# Substitutions in a nanobody against a YbaY family lipoprotein

The target is a YbaY family lipoprotein from an unclassified Variovorax: MNTTTSTDKAPALRVTGSVTFRERIALDPSAEIVVHLLDVSRMDVAAVVLAEQRIRADGRQVPFNFALSVDPARIDPRMRYNVSARILQGDKLLFISDTAYPVLTQGRGTTADLMLVRVAR

The starting nanobody, numbered sequentially rather than by an antibody scheme: EVQLVESGGGLVQAGDSLRLSCTASGRTFGIVAMAWFRQAPGKEREFVSVILPARGRTDYADSVRGRFSISADSAKNTVYLQMNSLKPEDTAVYYCAVSELVIPLNYFGRGSVDHWGQGTQVTVSS

Here is the predicted structure of the unmutated complex.
Amino acid sequence: MNTTTSTDKAPALRVTGSVTFRERIALDPSAEIVVHLLDVSRMDVAAVVLAEQRIRADGRQVPFNFALSVDPARIDPRMRYNVSARILQGDKLLFISDTAYPVLTQGRGTTADLMLVRVAR
Amino acid sequence: EVQLVESGGGLVQAGDSLRLSCTASGRTFGIVAMAWFRQAPGKEREFVSVILPARGRTDYADSVRGRFSISADSAKNTVYLQMNSLKPEDTAVYYCAVSELVIPLNYFGRGSVDHWGQGTQVTVSS
């Protein structure tokens, strides 16, 4: 008995962690924290967004916890995966991750704690 | 839709300098990175330089490091490439490029690009 859909999706691989910044800035409730899991293995091929979570601030402030789920079959142990994030308010980019946060392969775990930097004005 | 307009190309002598510029217009608020690529005749389009305008962080291809300098004016949605000590092997069509995805700069490449300019020719004679 092999249920193709359920077997393929369970169990999901989880990449978890937090998004924060050092500035003492309160986020508007409408701000969005967008977290991506990316395949960044090759520079000459499009980065693949393997998972995305969007978190609305809704009156909360940093840190924000995230949990990304990805099919383990999409993870090749020889490839490179990164977590990135940004914080948006309407059309304005407020914060970005500007350093690498490698996960899953190359000796890395399943957790990333992102320190975002403020977009210069 | 994002439109990219390059300028500043031309014919120069080896050892000369040239400054390229590119201005983005349209739906520019999603642009995270701006970059330059080049394509010599018979070759693939190759990475030259990238900048995160929000933070001024940059990276360069090894072949141009120390000779080329990328900069940006975020208020004008404009990226510049200052090309010093030009060599005949720098002859190419130079393309402005932008990315709307947050990718660490050390992984930035041709696949990271969401919009391309039409290109400007740079020719360096001996």

Every structure and every change in binding described here is a computer prediction, not a measurement.

1. We begin in the binder's CDR3, changing tyrosine 107 to tryptophan and glycine 109 to proline. Tyr107 rests against target Val40, Arg80 and Asn82, while Gly109 grazes target Met43. Predicted affinity decreases relative to the reference, our best design so far, which for now is the starting nanobody. The mutant cannot be placed reliably on the target. The larger ring may fit poorly, or proline may bend the loop unfavorably.

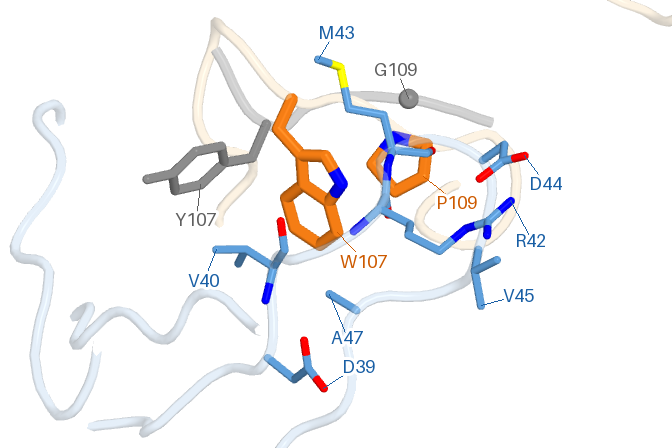
Tyrosine 107 to tryptophan and glycine 109 to proline, overlaid on the reference pose, with old side chains gray, new ones orange and target residues, including Val40 and Met43, blue. Only one of the repeated predictions is pictured each time, with dashes for its possible hydrogen bonds; the text counts only contacts that most of the models share.

2. Next we change leucine 101 to isoleucine, tyrosine 107 to aspartate and arginine 110 to methionine, all in CDR3. Leu101 touches target Val49, Tyr107 covers the patch we just saw, and Arg110 lies against target Asp44 while sharing a backbone hydrogen bond with target Met43. Predicted affinity decreases, and no dependable complex emerges. A short, charged aspartate is probably a poor replacement for an aromatic ring, though either companion substitution could contribute.

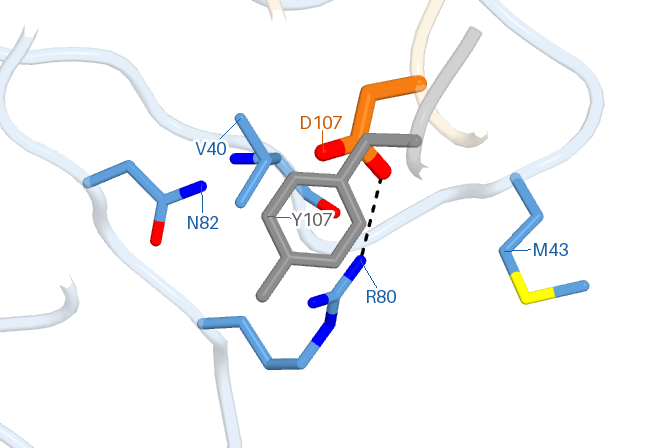
Tyrosine 107 to aspartate, with target Val40, Met43, Arg80 and Asn82.

3. This mutant takes arginine 57 to leucine in CDR2 and valine 102 to arginine in CDR3. Arg57 lies against target Asp98, forming a salt bridge and a hydrogen bond to its backbone. Val102 contacts target Ser84 and Arg86, and its backbone bonds to that serine. The result is a decrease in predicted affinity, with the new contacts uncertain. Plausibly both substitutions cost something, since one removes a charge pair and the other brings positive charge toward target Arg86.

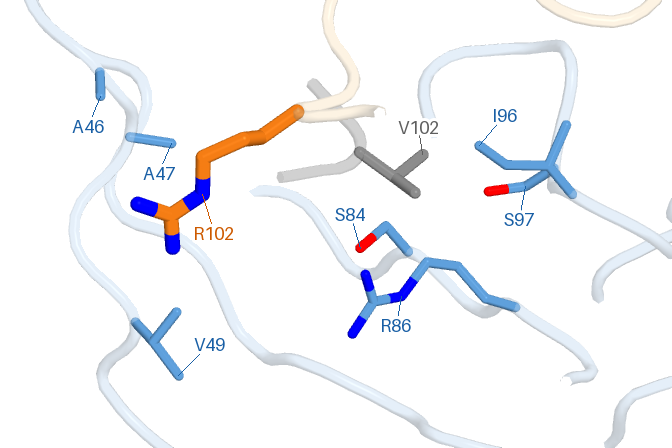
Valine 102 to arginine, near target Ser84, Arg86 and Ile96.

4. Now consider alanine 54 to glutamate with leucine 101 to phenylalanine. Ala54, in CDR2, sits against target Val119 and makes a backbone hydrogen bond with target Ala120, while Leu101 meets target Val49. Here predicted affinity decreases. Without a trustworthy pose, we can only suspect that the charge or the added bulk fits badly beside these valines.

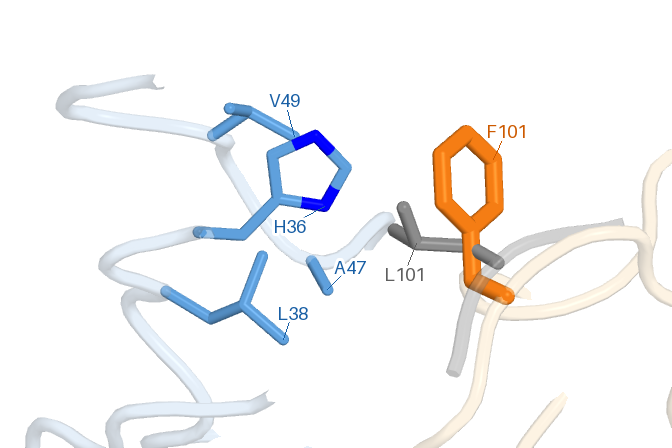
Leucine 101 to phenylalanine, overlaid on the reference pose beside target Leu38, Ala47 and Val49.

5. Within CDR2, we change alanine 54 to isoleucine and arginine 57 to asparagine. The alanine engages target Val119 and Ala120, and the arginine pairs with target Asp98. Predicted affinity decreases, and the binding geometry is unresolved. Asparagine cannot supply a salt bridge, and branched isoleucine might crowd the backbone bond, so either could be responsible.

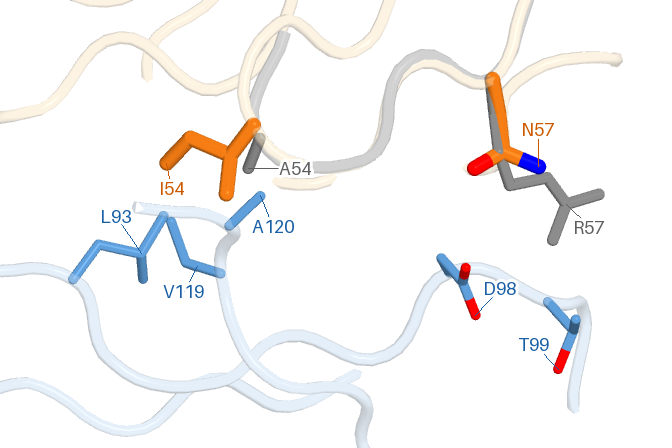
Alanine 54 to isoleucine and arginine 57 to asparagine, overlaid on the reference pose near target Asp98, Val119 and Ala120.

6. Here each CDR receives a substitution: glycine 30 to valine, arginine 57 to leucine and glycine 111 to methionine. Gly30 brushes target Arg86, Arg57 holds target Asp98, and Gly111 bonds backbone to backbone with target Met43. Together they decrease predicted affinity. No reliable arrangement is found, but the missing salt bridge and the lost glycine flexibility are both reasonable suspects.

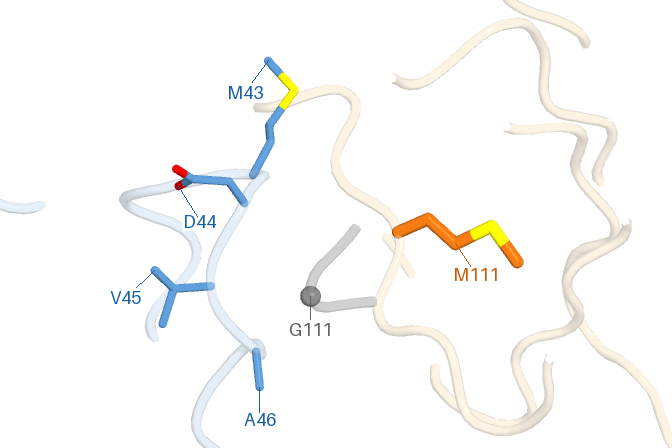
Glycine 111 to methionine, overlaid on the reference pose beside target Met43, Asp44, Val45 and Ala46.

7. We now try phenylalanine 108 to leucine alone. This CDR3 residue makes only glancing contact with target Met43. Predicted affinity decreases, and the mutant has no well-defined placement. So marginal a contact does not explain the loss; perhaps the ring supports the shape of the binder's own loop.

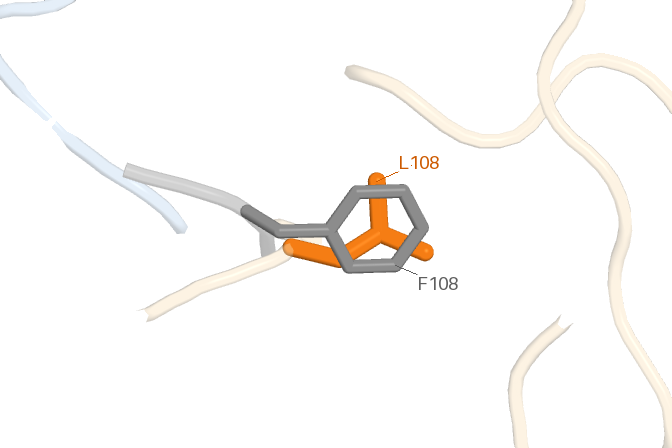
Phenylalanine 108 to leucine, overlaid on the reference pose, with no target residue close enough to draw.

8. Another single substitution takes leucine 52 to proline, at a CDR2 position that leans on target Asp98. We see a decrease in predicted affinity and get no dependable view of the contacts. Proline restricts the backbone and lacks an amide hydrogen, so it may distort CDR2 as well as removing the leucine's surface.

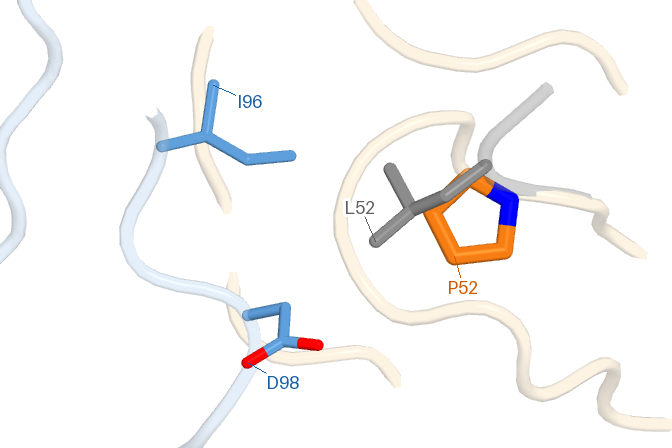
Leucine 52 to proline, overlaid on the reference pose near target Ile96 and Asp98.

9. We change glycine 30 to serine in CDR1 and aspartate 114 to threonine in CDR3. Gly30 lightly touches target Arg86, and Asp114 has no consistent target partner. Predicted affinity increases greatly, and this mutant becomes the reference. Ser30 still only grazes that arginine, Thr114 finds no steady partner, and binder Arg57 loses its close packing against target Asp98. The contacts do not explain the gain. An effect on loop shape is possible, but we cannot assign it to either substitution.

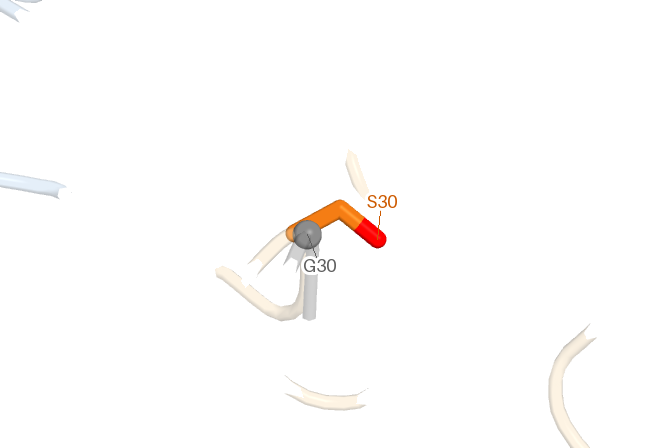
Glycine 30 to serine, with no target residue close enough to draw.

10. This mutant combines phenylalanine 29 to tryptophan, arginine 57 to valine and leucine 101 to glycine. In the reference, Phe29 of CDR1 rests on target Asp91, Arg57 bonds to the backbone of target Asp98, and Leu101 skims target Ala47, Val49 and Arg86. Predicted affinity decreases sharply, leaving no credible pose. Valine cannot make arginine's side-chain hydrogen bond, glycine may loosen CDR3, and tryptophan may be too large, but their effects cannot be separated.

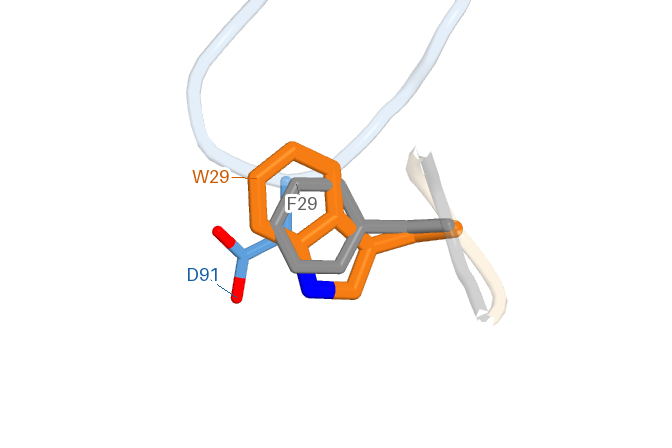
Phenylalanine 29 to tryptophan, overlaid on the reference pose beside target Asp91.

11. Next comes asparagine 106 to glutamate, at a CDR3 position in faint contact with target Met43 and Ala100. Predicted affinity increases, and we carry the substitution into the reference. Glu106 itself merely brushes target Ala100, but binder Val32 and Val102 now both press against target Ile96. With no new salt bridge in evidence, the benefit seems indirect, perhaps a shift that improves hydrophobic packing.

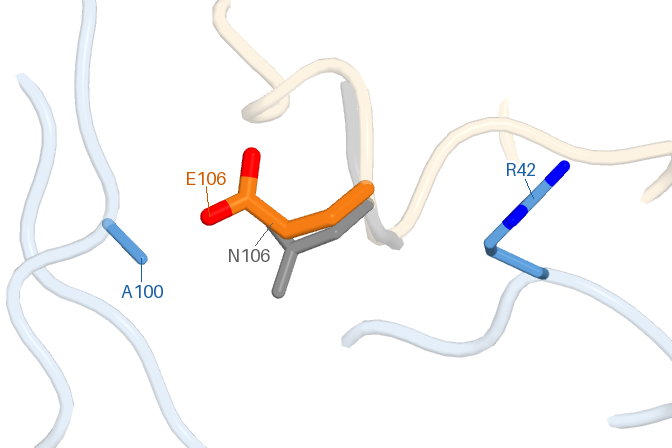
Asparagine 106 to glutamate, with target Arg42 and Ala100.

12. Staying in CDR3, we change proline 104 to serine and glycine 111 to proline. Pro104 nestles against target Asn82, Thr99 and Ala100, and in this reference Gly111 shares a backbone hydrogen bond with target Ala47. There is a large decrease in predicted affinity, and the complex is poorly defined. Proline at 111 could disrupt the backbone pairing, while polar serine may suit the site at 104 less well.

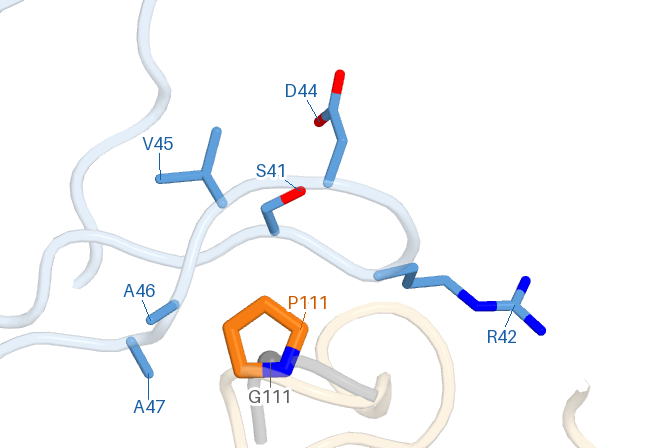
Glycine 111 to proline, overlaid on the reference pose near target Asp44, Val45, Ala46 and Ala47.

13. Now we take arginine 55 to isoleucine in CDR2, with arginine 110 to lysine and serine 112 to alanine in CDR3. Arg55 contacts target Val117, Arg110 at this stage just grazes target Met43, and Ser112 has no lasting target contact. Predicted affinity increases, so all three enter the reference. Ile55 lies against target Ile96, Asp98 and Val117. Lys110 makes a backbone bond with target Met43 and touches target Asp44. Ala112 gains no steady partner, and binder Val32 loses its packing with target Ile96. Better hydrophobic coverage by Ile55 is a likely contributor, although it is not tested alone.

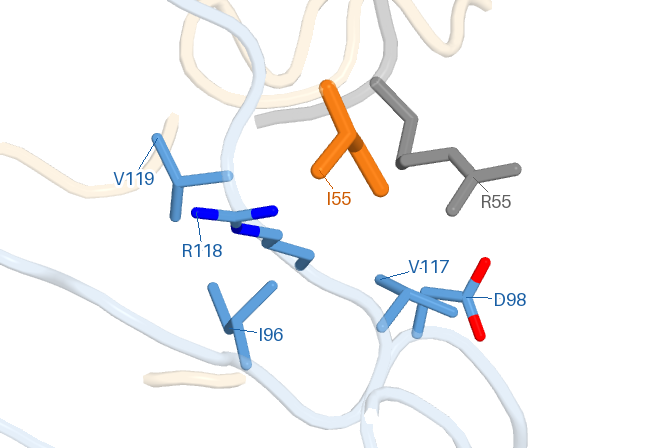
Arginine 55 to isoleucine, among target Ile96, Asp98 and Val117.

14. We change proline 104 to alanine, where the ring meets target Asn82, Thr99 and Ala100. Predicted affinity is essentially unchanged, and the reference keeps its proline. Ala104 retains the contacts with target Thr99 and Ala100 but not Asn82, and binder Tyr107 loses its packing with target Arg80. A small nonpolar side chain appears sufficient here. That hints that mutant 12 did not suffer simply from losing this ring.

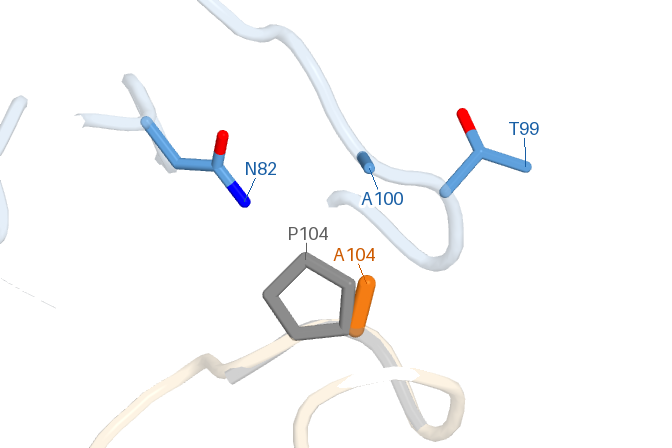
Proline 104 to alanine, with target Asn82, Thr99 and Ala100.

15. Three CDR3 substitutions come together: isoleucine 103 to histidine, proline 104 to valine and glycine 111 to asparagine. Ile103 lightly contacts target Leu38, Val40 and Ala47, Pro104 occupies the site just described, and Gly111 now has backbone bonds with target Met43 and Ala47. Predicted affinity decreases steeply, and the new contacts cannot be established. Histidine may be too polar for its neighbors, valine too bulky, or asparagine unable to fit where glycine does.

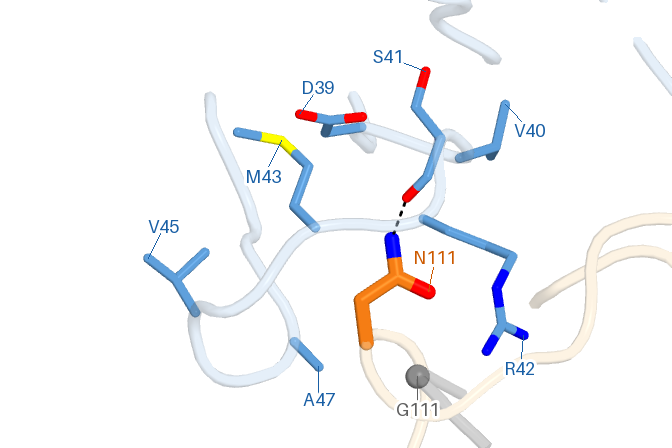
Glycine 111 to asparagine, near target Val40, Met43, Val45 and Ala47.

16. Here we return isoleucine 55 to arginine and lysine 110 to arginine, keeping binder Ala112. Ile55 spans target Ile96, Asp98 and Val117, while Lys110 engages target Met43 and Asp44. Predicted affinity decreases, so the reference stands. Arg110 reproduces the lysine's contacts. Arg55 keeps target Val117 and forms a salt bridge with target Asp98, but gives up target Ile96. This points toward position 55, where nonpolar packing seems worth more than an added charge pair, though the two substitutions are not separated.

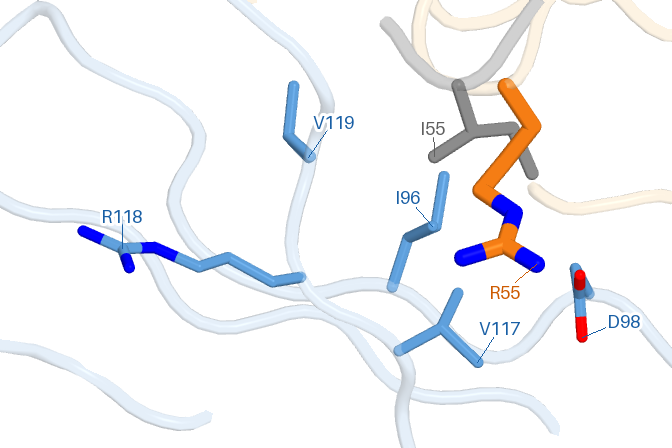
Isoleucine 55 to arginine, among target Ile96, Asp98 and Val117.

17. We change glycine 111 to leucine alone, at the position whose backbone pairs with target Met43 and Ala47. Predicted affinity decreases greatly, and the reference keeps glycine. Leu111 touches the whole target stretch from Arg42 to Ala46 and retains the bond with Ala47, but loses the one with Met43. Binder Lys110 loses its hold on target Met43 and Asp44, and binder Tyr107 its packing with target Arg80. The side chain probably wedges the two loops out of alignment, at a cost its extra contacts cannot repay.

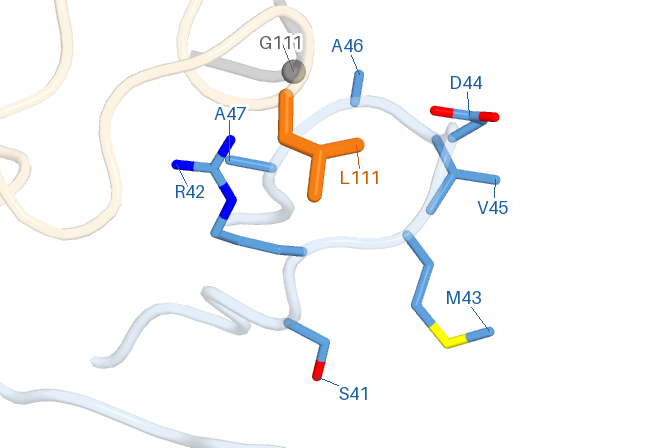
Glycine 111 to leucine, beside the target stretch from Ser41 to Ala47.

The best design overall is mutant 13: EVQLVESGGGLVQAGDSLRLSCTASGRTFSIVAMAWFRQAPGKEREFVSVILPAIGRTDYADSVRGRFSISADSAKNTVYLQMNSLKPEDTAVYYCAVSELVIPLEYFGKGAVTHWGQGTQVTVSS

It carries glycine 30 to serine, arginine 55 to isoleucine, asparagine 106 to glutamate, arginine 110 to lysine, serine 112 to alanine and aspartate 114 to threonine. Its predicted affinity is far higher than the starting nanobody's, and its interface is modelled with confidence.

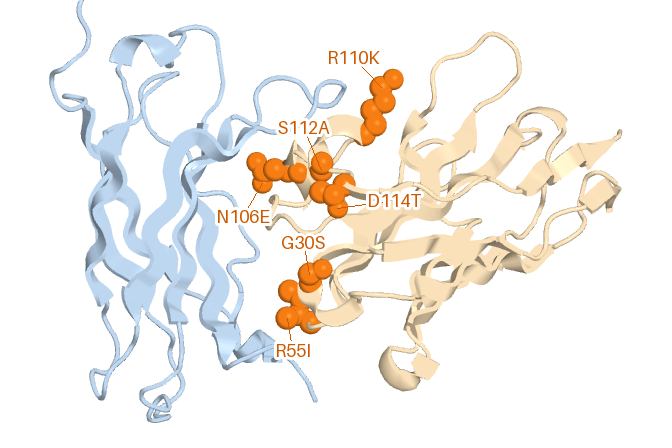
The whole final complex, with the target pale blue, the binder pale orange and side chains that differ from the start as orange spheres.

So what does this target want from a binder? The predictions favor a CDR3 that brings its backbone close. Binder Glu100 and Val102 use theirs to bond with strand residues Arg86 and Ser84 of the target, while binder Lys110 and Gly111 pair with the target loop carrying Met43 and Ala47. Position 111 is best left as glycine, whereas lysine and arginine can make the same contacts at 110. For packing, the predictions favor valine at 102, proline or alanine at 104, and tyrosine at 107 against target Val40, Arg80, Asn82 and Ala100.

In CDR2, they favor leucine at 52, a small alanine at 54 beside target Val119, hydrophobic isoleucine at 55 against target Ile96 and Val117, and arginine at 57 to pair with target Asp98. In CDR1, Phe29 supplies a ring against target Asp91. Many of these preferences rest on combined substitutions and remain tentative. Positions with little direct contact also matter, with the predictions favoring binder Glu106, Phe108, and Ser30 together with Thr114.

The clearest things to avoid, by these predictions, are bulk at 111, proline at 52 and leucine at 108. Replacing binder Arg57 or Tyr107 also looks risky, since every mutant that does so loses predicted affinity.